# Fitting an antibody to a GspH/FimT family protein

How does an antibody hold a surface made largely of loops, where long, positively charged lysines and arginines alternate with small glycines and serines? The charged side chains are flexible and the small ones leave backbone exposed, so a binder must replace the water around both with something at least as favorable. That is the problem at this site on a GspH/FimT family protein from Acinetobacter.

Target sequence: MQKQEFRSIHPMIQQHISYARSQALARRTTVVICSSESFVQCEKNKWHKGMIIFTDRNKNKQIDDGELILLKTEKKINYGSLTWIGSASSRDVITLQGDTGLPRGSPGSFYYCGHHNFDNNTRYKIGRMATLNKETTEKC

Starting antibody Fv: VH: QVQLQHSGGGLEQPGGSLRISCAASGFTISNSYMSWVRQAPGKGLQWVSTIASYSDITHYADSVRGRFTVSRDTSKNMVYLQMNSLRVEDTALYYCVKYDNNDDFWGQGTLVTVSS VL: DIQMTQSPATLSVSPGETVTLSCRASQSTDASPAWYRHKAGQAPMILVSGDGILASGAPARFSGSGYGTEFTLTITSLQSEDFAVYYCLQDFSESQTFGQGTKVEVK

Folding the sequences together gives this model.
């Protein structure tokens, strides 16, 4: 079960980044990925429960009138944790720009940390070109 | 409203140790990125360390890595900076800082003086 | 590591003027810097966030711009509280780098 959960993390992150980038370009507007368990607004540190992707035309990183929730993804992470560690201006969210489809700067990394001496704790770094690179990590 | 209250500053000798603290109110420390930033007399701002929200992941400036440790106590809503092997160049006003997405909040700072 | 170099070191101006402060990164970065005003005897105040958004509580006369290695803070119609030291901050998820500061003083 933990190996299956671990293996699901990389494709999930990749799919959400690719989708958000596509939507930002197609709509020519900022698109935000954030964690949520309610699926109606961003909620801090809920990546283990789910995430939403929405349009953010005024760039305030909140869902306002006239902004659309484009995707809601339920995720139940039971054998570890999933944490986002971002830049100071984007601590809790990932932003894709409408003109480039790229993040503003180097947005940060996801960390999957397993329970019970899991020895494949993994950092998923999102680069400025919206690329996703993974590496094992001692930071958990 | 967000408030950050400093304590623990003072005078220490080179090679000594000191712990400074930042008490938070108006928010939960475990949900926030917190940093220490310092300013030596007559100098600019210098980042010291960050402790990430929701985790024990920490980052340090090269000048303090291996000597300083940032930590938090969620039951007391406190952030700490343990400073070991102090050097004269560590003399500064130390701020704790809470980050939000578009804003940050700074404490008033606490003075640490390292001199023989 | 990336160095952030601010220019000028000191700027002498009169109230009501429009000024532009510069911040240069030693290599191209993926992020815009945040900008701070630091008045003597007070904690620093964020003016513009790293994604170019005016911080809540910052006056509308402040704006940030730039890409790559060259970034600017513009202050239109300088007020008395704007005579202070200004810092740019390049904030990576794993490290932060401040510029050395620009002092804005009354002419």
């Amino acid at each position: 079960m933990q190996k299956q959960e671990f293996r699901s993390i990389h494709p999930m992150i990749q799919q959400h980044i690719s989708y958000a980038r596509s939507q930002a370009l197609a709509r020519r507007t900022t698109v935000v990925i954030c964690s949520s368990e309610s699926f109606v607004q961003c909620e801090k540190n809920k990546w283990h429960k789910g995430m939403i992707i929405f349009t953010d035309r005024n760039k305030n990183k909140q869902i306002d009138d006239g902004e659309l929730i484009l995707l809601k993804t339920e995720k139940k992470i039971n054998y570890g944790s999933l944490t986002w560690i971002g830049s100071a201006s984007s601590r809790d969210v990932i932003t894709l720009q409408g003109d480039t489809g790229l993040p503003r700067g180097s947005p940060g990394s996801f960390y999957y940390c397993g329970h019970h001496n899991f020895d494949n704790n993994t950092r998923y770094k999102i680069g400025r070109m919206a690329t996703l690179n993974k590496e094992t990590t001692e930071k958990c | 409203q967000v408030q950050l209250q400093h304590s623990g500053g003072g005078l220490e000798q080179p090679g000594g140790s000191l712990r400074i603290s930042c008490a938070a109110s108006g928010f939960t420390i475990s949900n926030s990125y917190m940093s220490w930033v310092r300013q030596a007399p007559g100098k600019g701002l210098q980042w010291v360390s960050t402790i990430a929200s929701y985790s024990d992941i920490t980052h340090y400036a090269d000048s303090v890595r291996g000597r300083f440790t940032v930590s938090r106590d969620t039951s007391k809503n406190m952030v700490y900076l343990q400073m070991n092997s102090l050097r004269v160049e560590d003399t500064a006003l130390y701020y704790c800082v809470k980050y939000d997405n578009n804003d940050d909040f700074w404490g008033q700072g606490t003075l640490v003086t390292v001199s023989s | 590591d990336i160095q952030m170099t601010q220019s000028p070191a000191t700027l002498s101006v009169s109230p009501g003027e429009t000024v532009t402060l510069s911040c240069r990164a030693s290599q191209s970065t993926d992020a815009s810097p945040a900008w701070y005003r630091h008045k003597a005897g007070q904690a620093p105040m964020i003016l513009v966030s790293g994604d170019g958004i005016l911080a809540s509580g910052a006056p509308a006369r402040f704006s940030g711009s730039g890409y790559g290695t060259e970034f600017t803070l513009t202050i239109t119609s300088l007020q008395s509280e704007d005579f202070a030291v200004y810092y740019c901050l390049q904030d990576f998820s794993e490290s932060q780098t401040f510029g050395q500061g620009t002092k804005v003083e009354v002419k």

Every structure and binding outcome here is a computed prediction, with no affinity measurement behind it. Antibody residues carry H: for the heavy chain or L: for the light chain, and target residues have no prefix. Numbering runs sequentially along each chain, without a standard antibody scheme. Each step is compared with the parent sequence, the best design up to that point.

## Heavy CDR3

What happens when H:tyrosine 99 is changed to glutamate?

The design is expected to be a much stronger binder. The tyrosine rests against the target's Arg91, whereas the glutamate forms a salt bridge with it, and this direct pairing of charges probably explains much of the gain. Nearby, L:Asp91 gives up its own salt bridge to Arg91, and H:Tyr33 loses a hydrogen bond to the Trp84 backbone. H:Lys98 also no longer sits close to the like-charged Lys44, which may help. H:Glu99 enters the parent sequence.

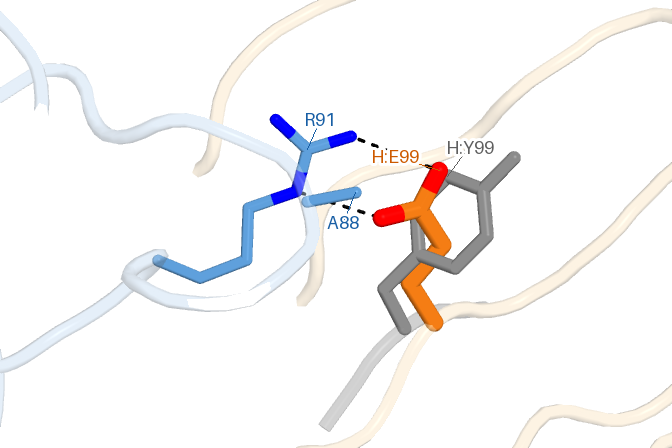
H:tyrosine 99 to glutamate beside Ala88 and Arg91, with the old side chain gray, the new one orange and target residues blue. Each close-up shows one of several predicted models, with close polar atoms joined by dashes; the discussion ignores those that don't recur across predictions.

## Light CDR1 and CDR3

What comes of changing L:aspartate 30 to tyrosine together with L:serine 93 to tryptophan?

Predicted binding is improved. In CDR1, position 30 trades a salt bridge with Arg128 for ring contact with Arg128 and Met129, plus a hydrogen bond between its backbone and that of Gly105. In CDR3, the serine has no lasting contact, but the tryptophan lies against Ser106, Lys125, Gly127 and Arg128 and bonds to Ser106 through its backbone. L:Gln96 also comes to rest on Ala88. This step cannot divide the credit between the mutations, and both are carried forward.

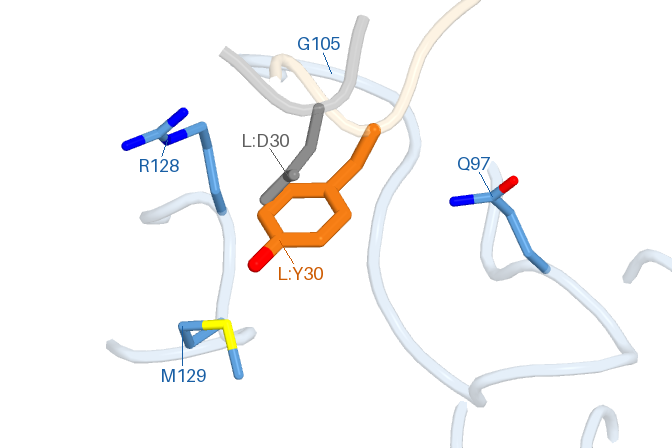
L:aspartate 30 to tyrosine, shown with Gln97, Gly105, Arg128 and Met129.

How does the design respond to L:tyrosine 30 to threonine?

It ranks better. The ring's contacts with Arg128 and Met129 go, and the threonine hydroxyl makes hydrogen bonds to the backbone of Pro103 and Gly105. A short polar side chain seems better matched to this exposed stretch of main chain than a long aromatic one. The parent sequence now has L:Thr30.

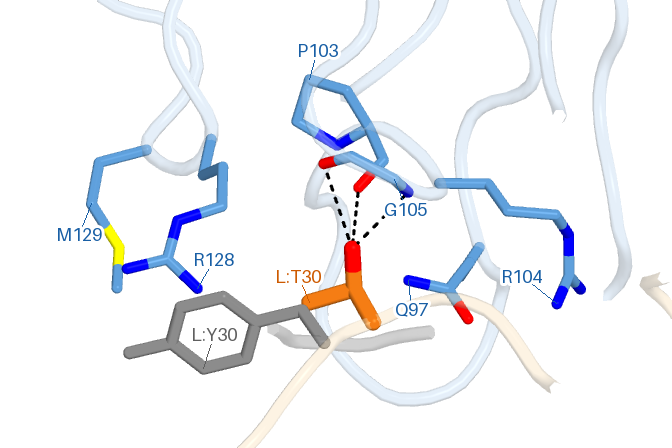
L:tyrosine 30 to threonine, near Pro103, Gly105, Arg128 and Met129.

What is the effect of L:tryptophan 93 to serine?

This variant is expected to be a weaker binder. The tryptophan's contact with the patch from Lys125 to Arg128 is lost, and serine only grazes Ser87, Ala88 and Ser106. L:Asp91 and L:Phe92 gain backbone hydrogen bonds to Ala88 and Ser106 respectively, while L:Asp91 loses its bonds to Ser87 and Ser89. With the mutation now isolated, tryptophan appears useful in its own right, perhaps because its flat ring can cover a glycine and the hydrocarbon stems of lysine and arginine. It stays.

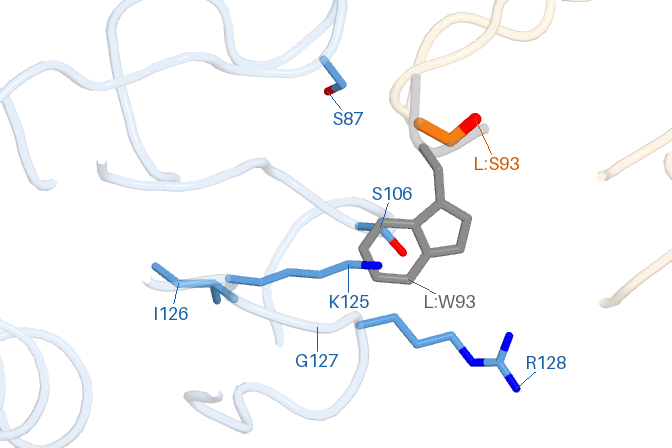
L:tryptophan 93 to serine, with Ser106, Lys125, Gly127 and Arg128.

And L:glutamine 27 to threonine?

Predicted binding is reduced. This CDR1 glutamine only brushes Arg128, and the shorter threonine makes no persistent contact. Farther away, H:Asn31 gains a backbone hydrogen bond to Lys44 and H:Ile57 loses contact with Lys139. These small changes do not clearly explain the result. The glutamine is kept.

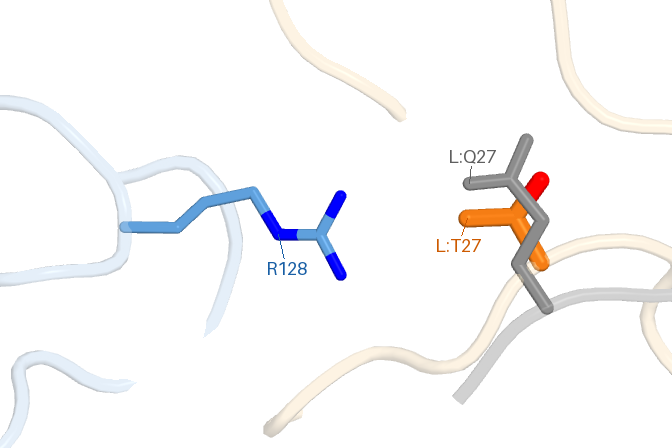
L:glutamine 27 to threonine, next to Arg128.

## Light CDR2

Where does L:glycine 50 to arginine leave the design?

It is expected to be a stronger binder. The glycine has no regular partner on the target, while the arginine lies against Ala88 and Ser89 and uses its backbone to hydrogen-bond to Arg104. L:Asp91 gains bonds to the backbone of Ala88 and Ser89, although L:Asp51 no longer rests on Arg104. Adding a positive charge near a basic surface might look unfavorable, but filling empty space and supporting the neighboring bonds plausibly outweighs any repulsion. L:Arg50 joins the parent sequence.

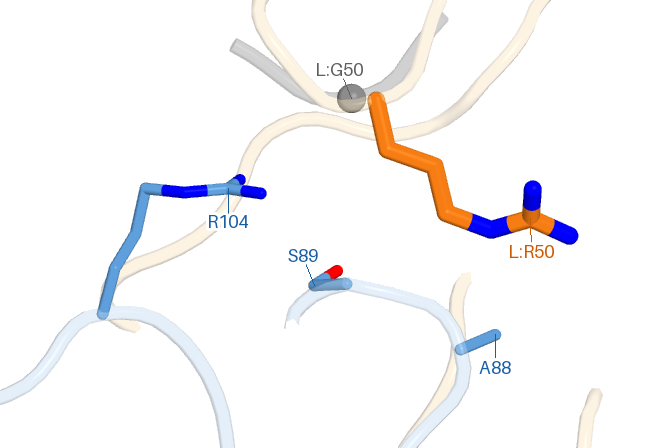
L:glycine 50 to arginine, alongside Ala88, Ser89 and Arg104.

## Heavy CDR3 and the light-chain loops

What follows from H:glutamate 99 to lysine?

The design ranks far worse. The parent sequence has a salt bridge from this position to Arg91, but the variant cannot be placed reliably on the target, so its contacts are unknown. The likely cause is that lysine removes the attraction and brings a like charge toward the arginine. H:Glu99 remains.

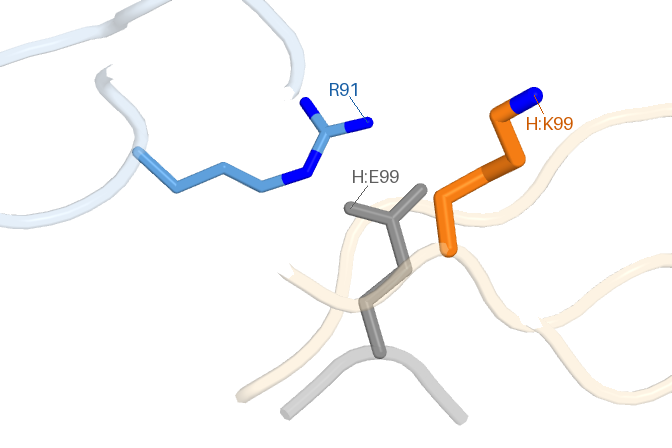
H:glutamate 99 to lysine, shown with Arg91.

How does L:threonine 30 to isoleucine fare?

Predicted binding is sharply reduced. Isoleucine is branched like threonine but has no hydroxyl, so the hydrogen bonds to Pro103 and Gly105 vanish, leaving only glancing contact with those residues, Gln97, Arg104 and Arg128. The loss spreads: L:Arg50 drops its bond to Arg104, L:Asp91 its bond to the Ala88 backbone, and L:Phe92 its contact with Arg128. Threonine's hydroxyl may therefore help seat the light chain as a whole, and the threonine is retained.

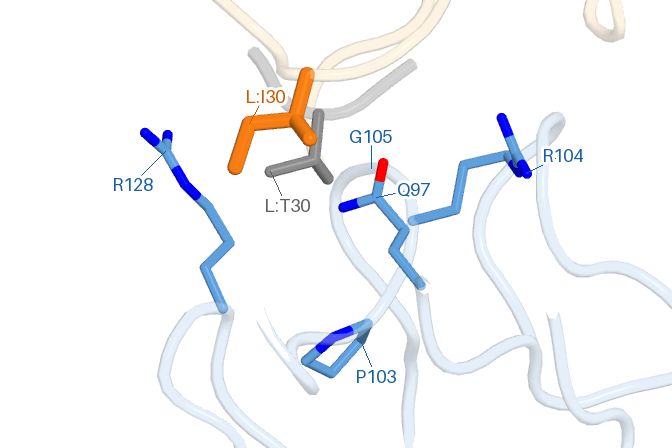
L:threonine 30 to isoleucine, among Gln97, Pro103, Arg104, Gly105 and Arg128.

With L:Arg50 in place, what does L:tryptophan 93 to serine do?

The variant ranks worse. The tryptophan's backbone bond to Ser106 and its close fit against Ser106, Lys125 and Gly127 give way to faint contacts with Ser87, Ser106 and Lys125. L:Thr30 picks up a backbone bond to Gln97, but L:Asp91 loses its bond to the Ala88 backbone and its close contact with Ser89. Serine again seems too small for this patch, and the parent sequence is unchanged.

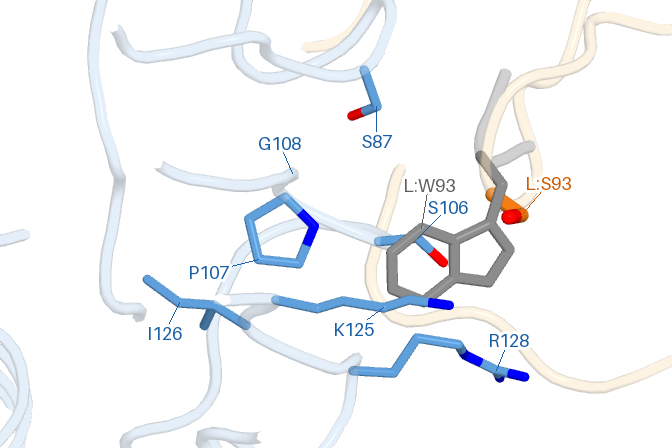
L:tryptophan 93 to serine, with Ser87, Ser106, Lys125 and Arg128.

What about H:serine 55 to glycine combined with H:glutamate 99 to proline?

This design is expected to be a much weaker binder. In the parent sequence, the CDR2 serine just grazes Ile85 and the glutamate pairs with Arg91, while the variant yields no trustworthy model of the complex. Proline removes the charge and restricts the backbone, so it is the likelier cause, given the lysine result at that position. Glycine could also loosen CDR2, however, and the effects cannot be separated. Neither mutation is kept.

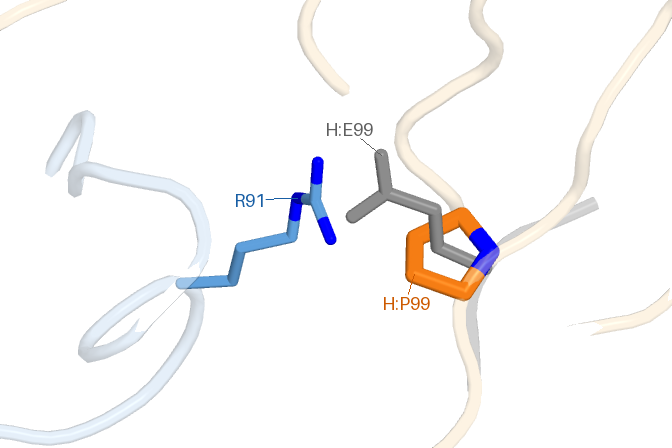
H:glutamate 99 to proline, beside Arg91.

What changes with L:serine 32 to glutamate?

Predicted binding is improved. This CDR1 position stays at the fringe of the interface: serine brushes Arg104, and glutamate brushes Arg104 and Ser89 without forming a salt bridge. L:Thr29 gains a backbone-to-backbone bond with Gly105, while L:Thr30 loses its bond to Pro103 and H:Tyr54 its contact with Lys44. The contacts offer no clear explanation, though longer-range attraction to the basic surface may contribute. L:Glu32 is carried forward.

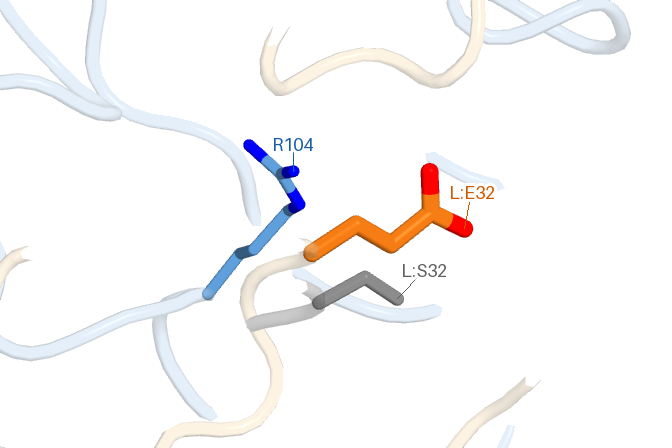
L:serine 32 to glutamate, near Arg104.

How does L:tryptophan 93 to serine turn out alongside L:Glu32?

Predicted binding is reduced. This time serine preserves the backbone bond to Ser106, but the ring's contacts with Ser106, Lys125, Gly127 and Arg128 are gone. Hydrogen bonds from L:Ser28 to Arg128, L:Thr29 to Gly105 and L:Asp91 to Ala88 also disappear. Arg104 gains a salt bridge with L:Glu32 and contact with L:Ala31, which does not make up the difference. Because the Ser106 bond survives, the ring itself looks like the important feature. L:Trp93 stays.

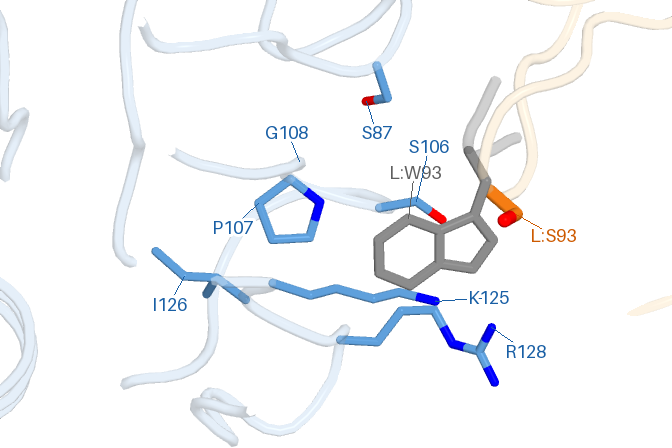
L:tryptophan 93 to serine, shown with Ser106, Pro107, Lys125 and Arg128.

## Heavy CDR2 and CDR1

What results from H:aspartate 56 to serine?

Predicted binding is essentially unchanged. Both residues sit at the rim in CDR2, in slight contact with Cys140. The aspartate has no charged partner there, which may be why removing its charge matters so little. The parent sequence keeps it.

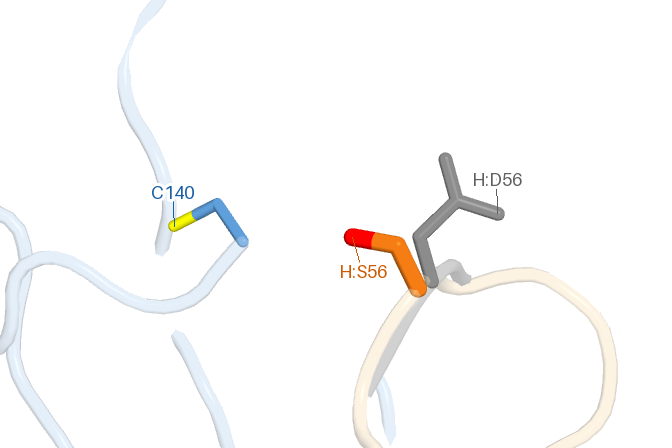
H:aspartate 56 to serine, next to Cys140.

How does the design take H:tyrosine 33 to lysine?

It ranks far worse. This CDR1 tyrosine hydrogen-bonds to the Gly86 backbone and lays its ring against Arg91. No dependable binding arrangement emerges with lysine, which lacks the ring and hydroxyl and would probably put a positive charge near the arginine. The mutation is dropped.

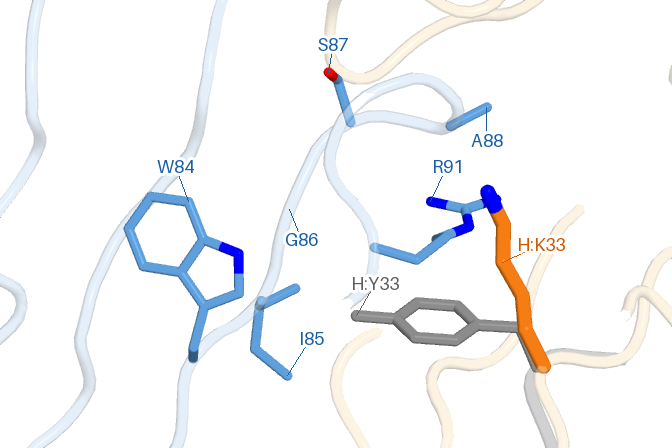
H:tyrosine 33 to lysine, with the variant laid onto the earlier design's pose near Ile85, Gly86 and Arg91.

And H:tyrosine 33 to glutamate?

The design is expected to be a much weaker binder. Glutamate does form a salt bridge with Arg91, but the Gly86 bond and the ring contact are lost, and the antibody shifts on the target. H:Glu99 gains close contact with Arg91, L:Arg50 ends up near that same positive charge, and L:Gln96 leaves Ala88. Since both charges do poorly here, the position seems to depend on tyrosine's shape and hydroxyl. H:Tyr33 is retained.

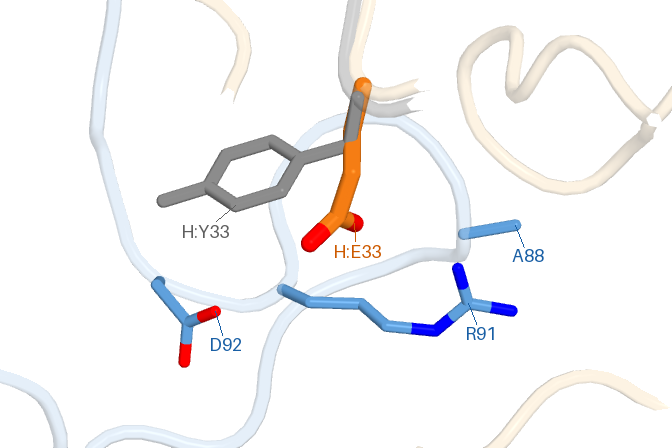
H:tyrosine 33 to glutamate, with the old binder laid onto the new pose near Ala88, Arg91 and Asp92.

## The whole interface

The best design overall is the parent sequence established by L:serine 32 to glutamate. It differs from the start by H:Glu99, L:Thr30, L:Glu32, L:Arg50 and L:Trp93. It is expected to be a much stronger binder than the starting antibody, and its interface is modelled with confidence.

Its sequence: VH: QVQLQHSGGGLEQPGGSLRISCAASGFTISNSYMSWVRQAPGKGLQWVSTIASYSDITHYADSVRGRFTVSRDTSKNMVYLQMNSLRVEDTALYYCVKEDNNDDFWGQGTLVTVSS VL: DIQMTQSPATLSVSPGETVTLSCRASQSTTAEPAWYRHKAGQAPMILVSRDGILASGAPARFSGSGYGTEFTLTITSLQSEDFAVYYCLQDFWESQTFGQGTKVEVK

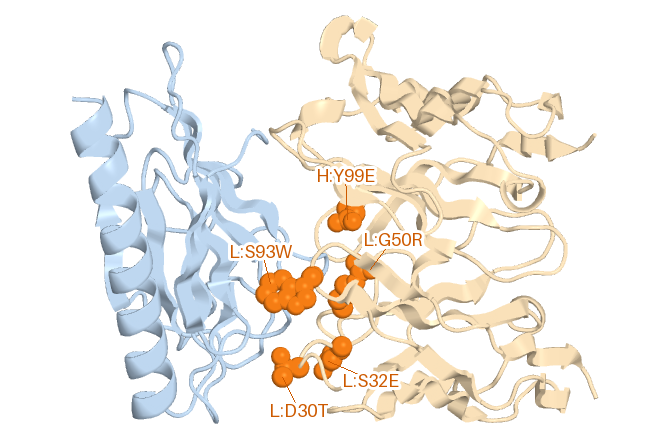
The whole final complex, with the target pale blue, the binder pale orange and the side chains that differ from the start as orange spheres.

What does this target want from a binder?

Around the target's Arg91, the predictions favor an acid at H:99 for the salt bridge and a tyrosine at H:33 to lie against the arginine and reach the Gly86 backbone. On the light chain, they favor a small hydroxyl-bearing residue at L:30 facing the Gly105 backbone, and a broad aromatic ring at L:93 over Ser106, Lys125, Gly127 and Arg128. Arginine at L:50 fills space beside Ala88 and Ser89, and glutamate at L:32 is favored for less certain reasons.

Other modelled contacts, not themselves tested by mutation, complete the interface. L:Asp91 hydrogen-bonds along the loop from Ser87 to Ser89, L:Asp51 pairs with Lys61 and Arg104, and L:Glu94 pairs with Arg123. H:Ala52 and H:Ile57 cover Ile85.

The predictions argue against lysine at H:99 and probably proline too, either lysine or glutamate at H:33, isoleucine at L:30, serine at L:93 and threonine at L:27. Although the site is basic, charge alone is a poor guide: the favored designs place an acid where it can meet an arginine while preserving the ring contacts and backbone hydrogen bonds around it.